Interviewer: Which surface of the target, chemotaxis protein CheW from Aureliella helgolandensis, does this nanobody cover?

Target: MQEHTVQLVTFELGAATLALDISAVQEISRNSQLTKVPHAPKYVRGIANLRGDVVTILNLHSHLGILANPATKESRILIIKDASETVGLWVDRVSDILPVQVRDLSPPPNNLQGISRTYVQGVFQANGKLILKIDLQNLLNCCHNHSPPAAALCL

Starting nanobody: QVQLVESGGGLVQAGGSLRLACIASGRTSSTYSMAWFRQAPGKEREFVAAINRYNGYTYYGESVKGRFTISRDNAKNTVYLQMNRLKPEDTAVYFCAAQRGLFIDVDEESEYDFWGQGTQVTVSS

The two are predicted to dock like this:
């Protein structure tokens, strides 16, 4: 039995608490100075300039069946490194970075209140909450017929 | 609760190299995300580099990418800034800084709670 601990960044979209492996999270930013992209899909919130690098910022609420909230002072951008692409995820709040033993991750249950099991690698309990560890690759590749670049995902 | 002491500054000719060190006391450098900022005379303080306490990811200001490297030695409670191919515009007082908690806005000086007193770097043309 191998005991592996992973570090997970936990964040909130609406009432849901989600997590990603910290190795996928390059940076967390409050930067709300986004440039709107005319005619972009609804899930594209805008673009940001991070020290000379242009990053597309995505809003995943609707794709996960979650009502979008207005931006608040708690809103954050998770800058995600996915292979050679960098993309930002707009989130309602970043909660914590938690060490989690891999053996404590359970398969996702059948009922995730509108969140497709294909986007969830596993679930775990922490601080009295059920936390959904997101399958980032599946989430960013939502259109099975095509594999667009990370910035042009069919989220 | 952490004290930061910079060293390694000095005078160097353009094209040369310097290595700055920042020694943390009171707590280990692995407890904080660490950064270097610099301030040239008459200018605002500028982000140079940072290193994330959780995953060791490094961040660089535009003007130093490819020339400067931040690193950390947890056994010595020390964070380093290796500065290569120095230019006269790199002349500044260099400050070490530390940030608690989540590594949010690593390039924003208002996010850093602890600061060293600075070390002068002068690059002659």
């Amino acid at each position: 039995m191998q005991e592996h601990t992973v570090q997970l960044v936990t964040f909130e979209l609406g009432a849901a608490t989600l997590a990603l492996d910290i190795s996928a999270v390059q940076e967390i930013s409050r930067n709300s100075q986004l440039t709107k992209v005319p005619h972009a899909p609804k899930y594209v919130r805008g673009i940001a300039n991070l020290r000379g690098d242009v990053v597309t910022i995505l809003n995943l609420h609707s794709h996960l069946g979650i009502l979008a909230n207005p931006a608040t002072k708690e809103s954050r951008i998770l800058i995600i490194k996915d292979a050679s692409e960098t993309v930002g995820l707009w989130v309602d709040r970043v909660s914590d970075i938690l060490p989690v033993q891999v053996r404590d991750l359970s398969p996702p249950p059948n009922n995730l209140q509108g969140i497709s099991r294909t986007y969830v690698q596993g679930v775990f309990q922490a601080n009295g909450k059920l936390i959904l560890k997101i399958d980032l690759q599946n989430l960013l590749n939502c259109c099975h017929n095509h594999s667009p670049p990370a910035a042009a995902l069919c989220l | 609760q952490v004290q930061l002491v910079e060293s390694g500054g000095g005078l160097v000719q353009a094209g040369g190299s310097l290595r700055l060190a920042c020694i943390a006391s009171g707590r280990t450098s692995s407890t904080y995300s660490m950064a270097w900022f610099r301030q040239a005379p008459g200018k605002e303080r500028e982000f140079v580099a940072a290193i994330n306490r959780y995953n060791g990811y490094t961040y660089y200001g535009e003007s130093v990418k490819g020339r400067f490297t931040i690193s950390r030695d947890n056994a010595k409670n020390t964070v380093y800034l290796q500065m290569n191919r120095l230019k006269p515009e790199d002349t500044a007082v260099y400050f070490c800084a530390a940030q608690r908690g989540l590594f949010i806005d690593v390039d924003e000086e208002s996010e850093y709670d602890f600061w060293g007193q600075g070390t002068q770097v002068t690059v002659s043309s």

Designer: It covers the target's Q26 to S29 strand, a hydrophobic patch around I22 and I97, and the loop arginines R30 and R51. The binder's CDR2 and CDR3 loops supply most contacts. Numbering is sequential along each chain, without an antibody scheme. All structures and binding outcomes here are computational estimates, and none has been measured.

Interviewer: Does the first trial, Y57H with D105W, outperform the starting nanobody?

Designer: No, it is predicted to underperform badly, with no reliable pose. Binder Y57 normally hydrogen-bonds to target Q26, while D105 bonds to target I28, S29 and R30. A bulky, neutral tryptophan probably cannot reproduce that polar network. The start remains the parent sequence, the best design so far.

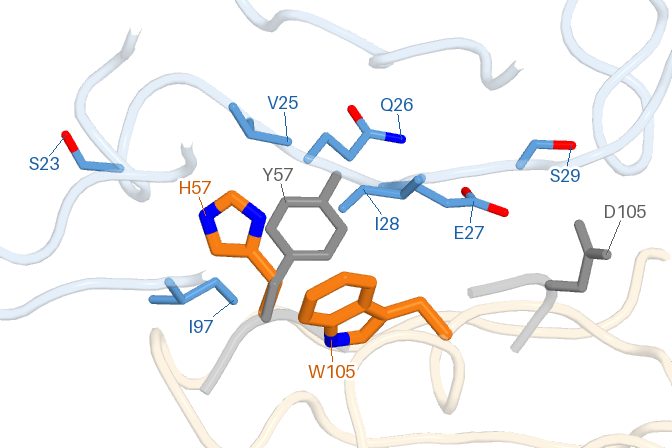
D105W and Y57H are overlaid on the parent's pose near target Q26, I28 and S29, with old side chains gray, new ones orange and target residues blue. The close-ups each come from a single predicted structure, whose polar contacts are dashed; the description keeps to bonds found in a majority of the models.

Interviewer: What impact do N55R, Y57D and L102W have?

Designer: Predicted binding strength falls sharply, and the pose is uncertain. In the parent, N55 only grazes target I22 and V25, and L102 rests on target I97. Tryptophan may crowd that patch, while aspartate removes the ring lying against target Q26.

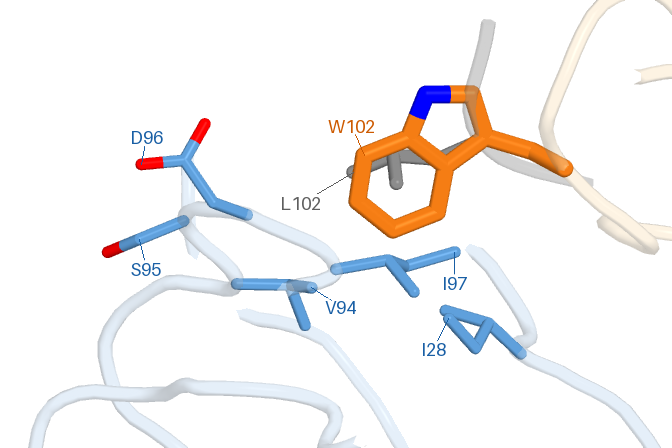
L102W is shown with target I28, V94 and I97.

Interviewer: Tighter or looser after F103M, D105L and D107Q?

Designer: Much looser, by prediction, with no dependable placement. The parent's F103 touches target I22, E27, I28 and I97, and its D105 and D107 form salt bridges with target R30 and R51, respectively. Removing both acids plausibly suits those arginines poorly.

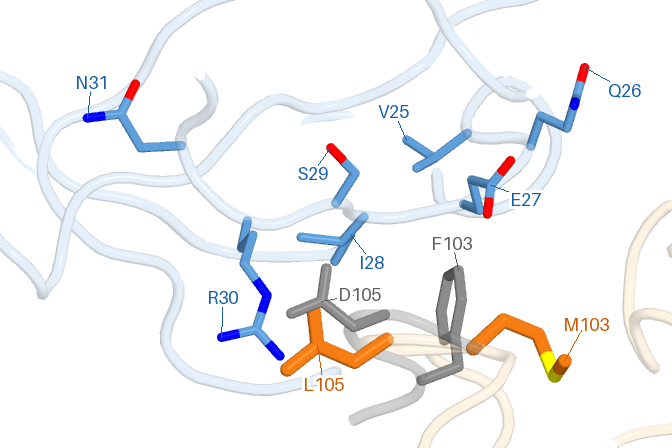
D105L and F103M appear beside target residues V25 to N31.

Interviewer: Does Y57R with F103P outperform the parent sequence?

Designer: No, it is modelled to underperform. Binder R57 still touches target Q26 but lacks tyrosine's hydrogen bond. Binder P103 gains a backbone bond to target I28 while giving up phenylalanine's contacts with I22 and I97. Framework K65 also loses its salt bridge to target D53. Either edit could be responsible.

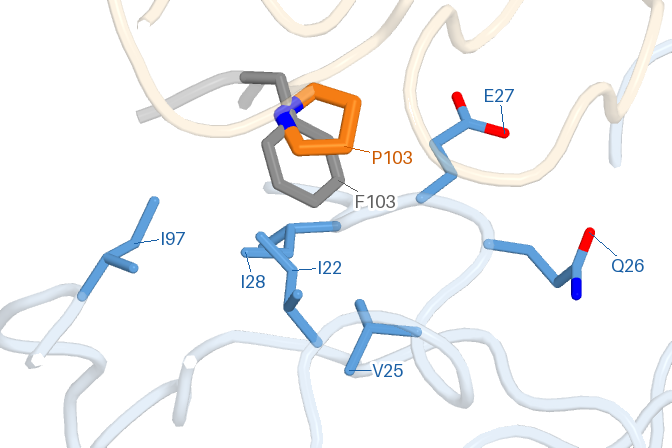
F103P is shown among target I22, E27, I28 and I97.

Interviewer: How do L102Y and D105H affect binding?

Designer: Computed binding strength drops steeply, leaving no trustworthy pose. Tyrosine enlarges the side chain facing target I97, and histidine removes the negative charge paired with target R30. Both are plausible costs.

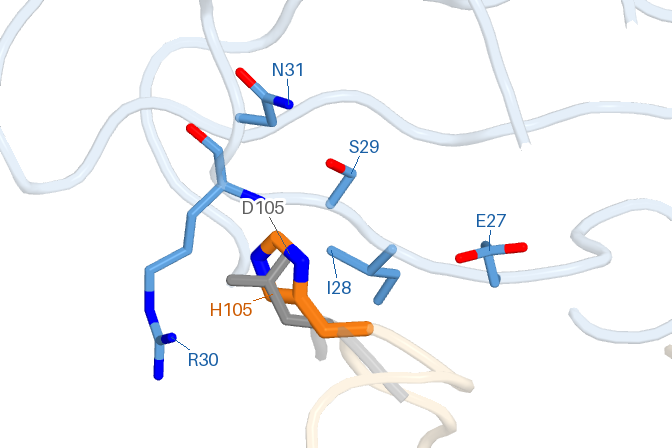
D105H appears with target I28, S29 and R30.

Interviewer: Is binding tighter or looser with Y54F and Y57M?

Designer: Looser, in the prediction. Binder F54 retains target I22 and I97 and adds Q7, while M57 reaches target K81 but loses the Q26 hydrogen bond. New bonds form elsewhere in CDR2, but apparently do not offset the losses, which include framework packing against target R51.

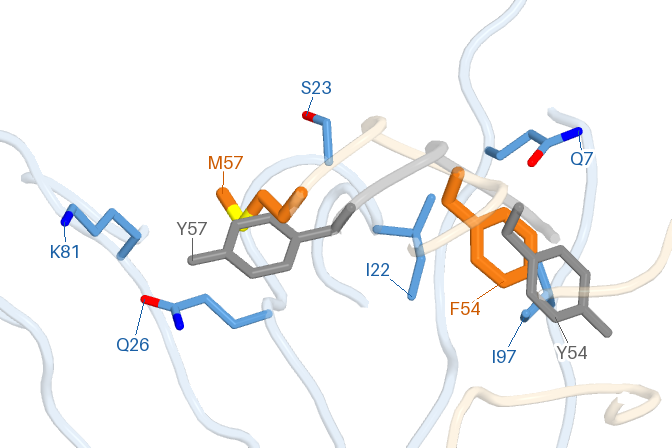
Y54F and Y57M are shown with target Q7, I22, Q26, K81 and I97.

Interviewer: Does the combination of F103L, V106P and D107E beat the parent sequence?

Designer: Yes, it is predicted to bind better, and it becomes the parent sequence. Binder L103 exchanges the ring's packing for a backbone hydrogen bond to target I28. Binder P106 settles against target E27, which valine only brushed, and Y59 gains a hydrogen bond to that glutamate. Proline may steady CDR3, although no edit is isolated. The gain comes despite E107 losing the salt bridge to target R51 and Y57 its bond to target Q26.

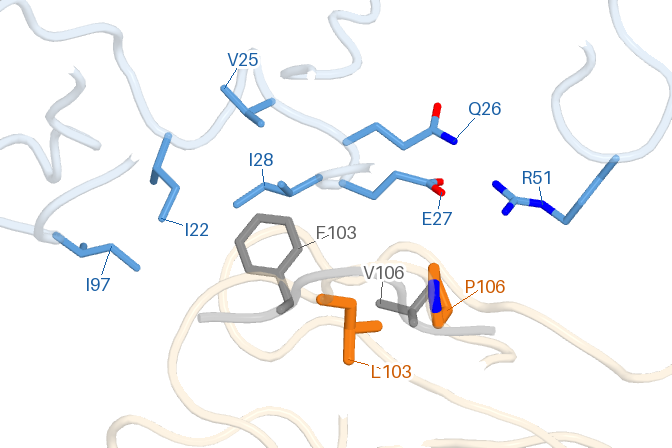
F103L and V106P appear with target I22, E27, I28 and R51.

Interviewer: What is the effect of L103F, I104L and E111I?

Designer: Predicted binding weakens greatly. Binder F103 keeps the backbone bond to target I28, and L104 still meets target I28 and R30. But I111 cannot form glutamate's salt bridge to target R30, and binder L102 slips off target I22 and V25. Those losses are the likelier explanation.

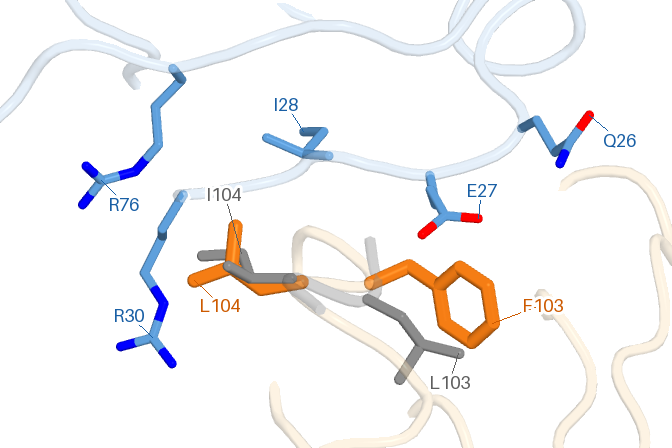
I104L and L103F are shown beside target E27, I28 and R30.

Interviewer: Tighter or looser after G101A, L102K and L103R?

Designer: Far looser in the model, with no settled pose. The parent's G101 hardly reaches target I97, but its L102 nestles against target I22, V25 and I28. Burying a charged lysine among those hydrophobic side chains is probably costly.

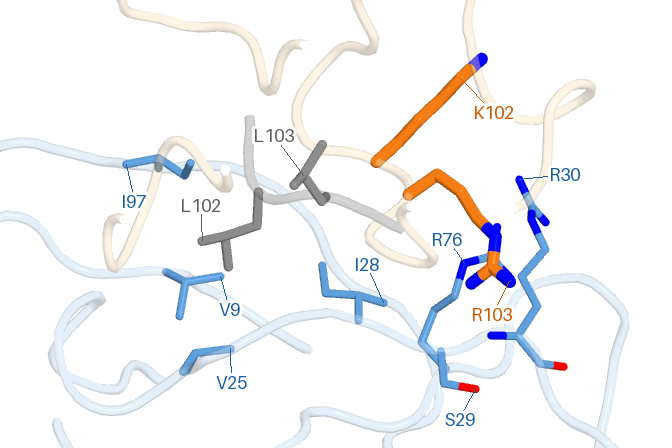
L102K and L103R are overlaid on the parent's pose near target V25, I28 and R30.

Interviewer: Does Y57D with P106A outperform the parent sequence?

Designer: No, its predicted binding is far worse and its placement unclear. The parent's Y57 lies against target Q26 and K81, and its P106 against target E27. Both replacements are smaller and may sacrifice that packing.

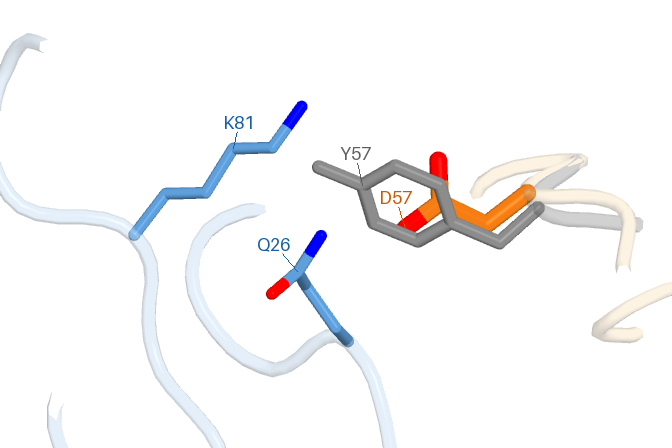
Y57D appears with target Q26 and K81.

Interviewer: What do T31I, L103F and E111R do to binding strength?

Designer: It is expected to fall heavily, and no convincing pose emerges. Binder T31, in CDR1, has no steady contact to lose, and L103 bonds through its backbone. The clearest suspect is E111R, which puts a positive charge where glutamate pairs with target R30.

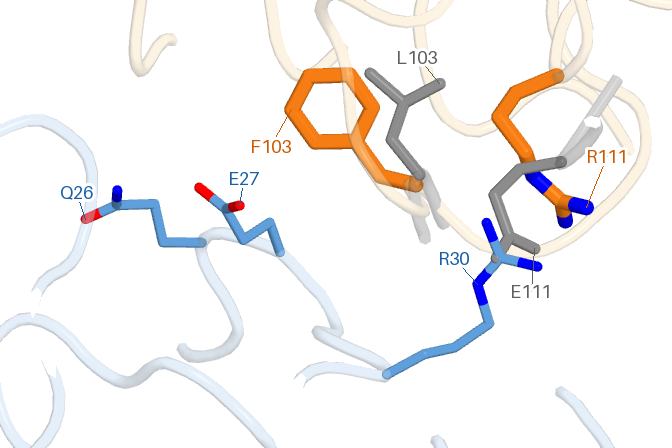
L103F and E111R are shown with target Q26, E27 and R30.

Interviewer: Tighter or looser with Y54Q, L102Y and P106T?

Designer: Much looser, as computed, without a reliable structure. The parent's Y54 and L102 share the patch around target I22, and its P106 meets target E27. Each replacement is more polar and differently shaped, which may spoil the fit.

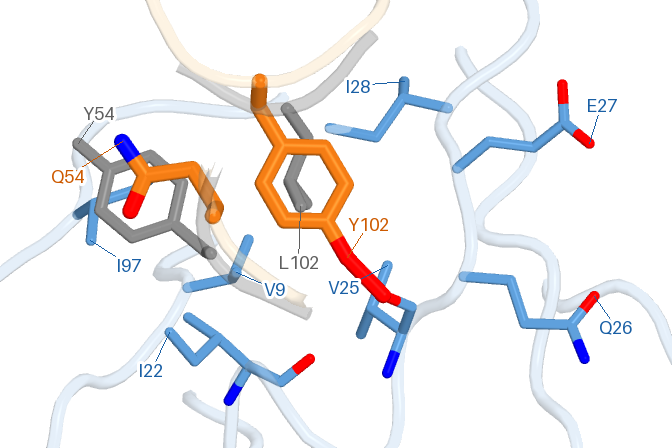
L102Y and Y54Q appear among target I22, V25, I28 and I97.

Interviewer: Does Y54F with D105S improve on the parent sequence?

Designer: No, it is predicted to bind far worse. Binder F54 keeps its packing on target I22 and I97. Binder S105 keeps the backbone bond to target I28 but loses the bonds to S29 and the R30 backbone. That points to aspartate's side chain as important, though Y54F may contribute. A new salt bridge from binder E107 to target R51 does not rescue the variant.

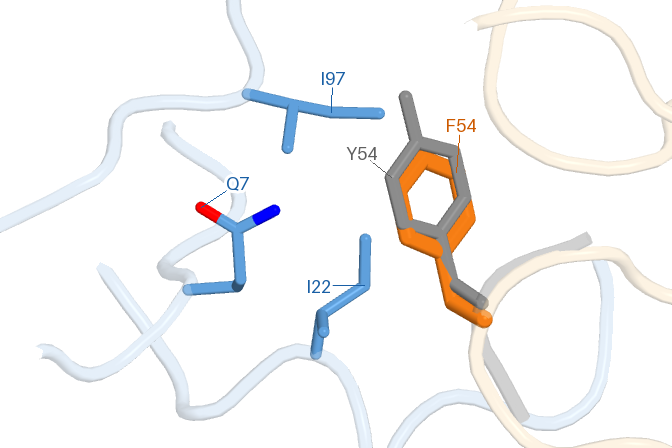
Y54F is shown with target Q7, I22 and I97.

Interviewer: What impact do Y59K and L103V have?

Designer: Modelled binding strength decreases sharply, and the pose is unresolved. The parent's Y59 hydrogen-bonds to target E27 and the Q26 backbone, and leans on target R51. Lysine probably cannot replace both ring and hydroxyl, and branched valine might disturb the backbone bond to target I28.

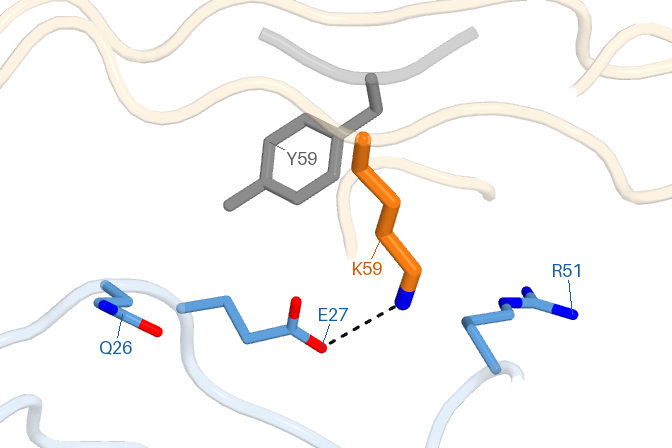
Y59K appears beside target Q26, E27 and R51.

Interviewer: Tighter or looser after N52Q, G101Y and L102R?

Designer: Far looser, by prediction, with no credible placement. Binder N52 bonds to the target's Q26 backbone, which the longer glutamine may overshoot. Tyrosine adds bulk near target I97, and arginine brings charge to the hydrophobic patch.

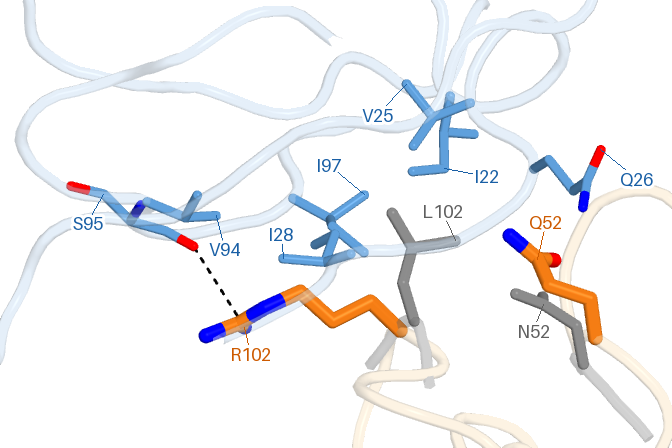
L102R and N52Q are shown with target I22, V25, Q26 and I28.

Interviewer: Does N55S with L103P outperform the parent sequence?

Designer: Yes, predicted binding improves, and both edits carry forward. Binder S55 rests on target S23, replacing asparagine's bond to the V25 backbone. Binder P103 keeps the backbone bond to target I28 and adds packing on E27. Elsewhere, N52 picks up the target's V25 backbone and E107 pairs with target R51, though Y59 loses its hydrogen bond to target E27. Proline may favor a suitable loop shape, but it fares worse alongside Y57R on the starting sequence, so any benefit could depend on context.

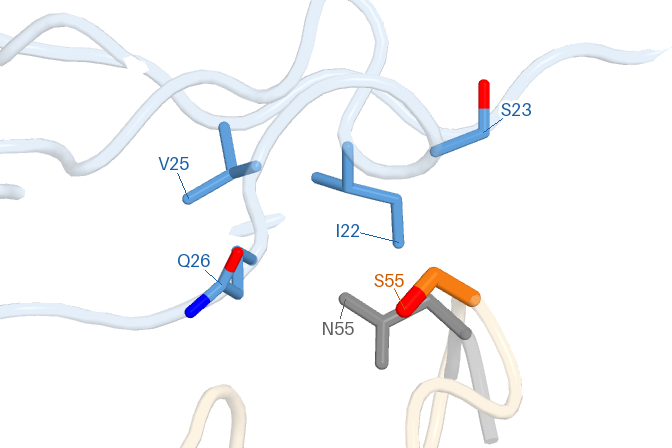
N55S appears with target I22, S23, V25 and Q26.

Interviewer: How do N52R and Y54W affect binding?

Designer: Computed binding strength falls a long way, with no firm pose. The parent's N52 bonds to the backbone of target V25 and Q26, and its Y54 covers target I22 and I97. The larger replacements may not fit.

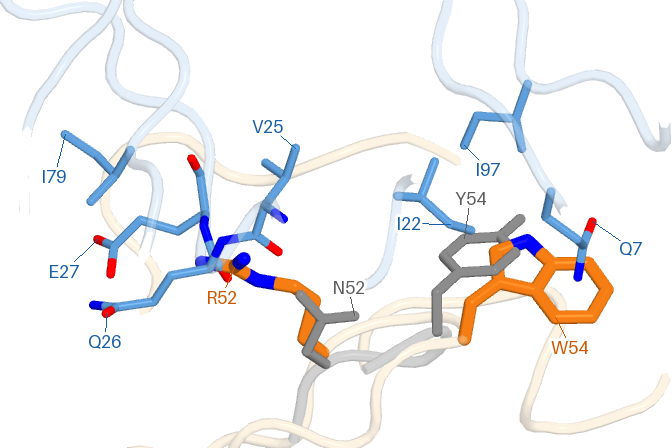
Y54W and N52R are overlaid on the parent's pose near target I22, V25, Q26 and I97.

Interviewer: Tighter or looser with N52Y, Y59H and L102I?

Designer: Much looser in the prediction, and the placement is doubtful. Binder N52 and Y59 both hold the target's backbone, and their replacements probably miss those bonds. Even isoleucine could alter how position 102 fits target V9, I22, V25 and I28, but its share is unknown.

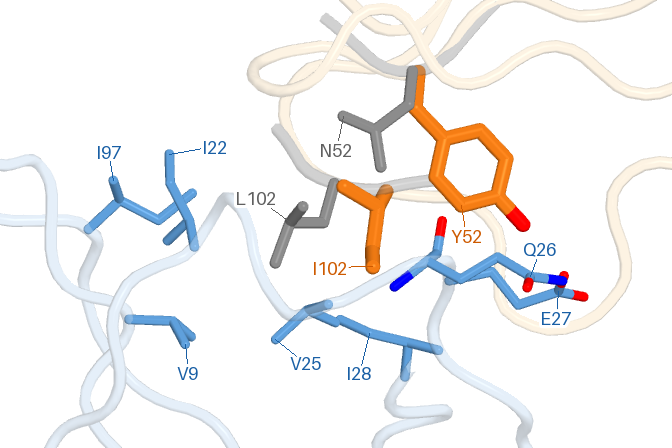
L102I and N52Y are overlaid on the parent's pose near target V9, I22, V25, Q26 and I28.

Interviewer: Which design is best overall?

Designer: The one carrying N55S, F103P, V106P and D107E relative to the start. It is predicted to bind far better than the starting nanobody, with a confidently modelled interface.

Final nanobody: QVQLVESGGGLVQAGGSLRLACIASGRTSSTYSMAWFRQAPGKEREFVAAINRYSGYTYYGESVKGRFTISRDNAKNTVYLQMNRLKPEDTAVYFCAAQRGLPIDPEEESEYDFWGQGTQVTVSS

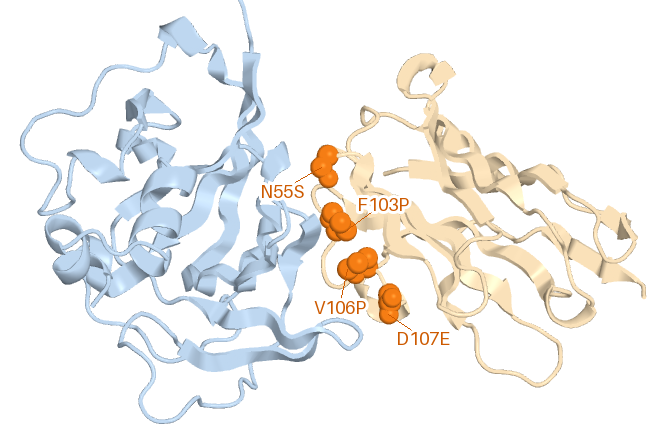
The whole final complex shows the target in pale blue and the binder in pale orange, with side chains that differ from the start as orange spheres.

Interviewer: What does this target want from a binder?

Designer: The predictions favor hydrogen bonds along the target's V25 to R30 stretch, largely to its backbone, from binder N52, Y59, D105 and the backbone at 103. They favor hydrophobic cover beside it: binder Y54 on target I22 and I97, L102 among target V9, I22, V25 and I28, and I104 on target I28 and R30. Acidic binder residues at 107 and 111 complement target R51 and R30, although the R51 bridge appears less essential. The best design also has a small serine at 55, tyrosine at 57 against target Q26, and prolines at 103 and 106 against target E27.

The predictions disfavor variants with charge or aromatic bulk at binder position 102, larger residues at 52, replacements for the tyrosines at 54, 57 and 59, or loss of the acid at 105 or 111. Because every trial combines edits, each preference is an inference from the contacts and the overall pattern.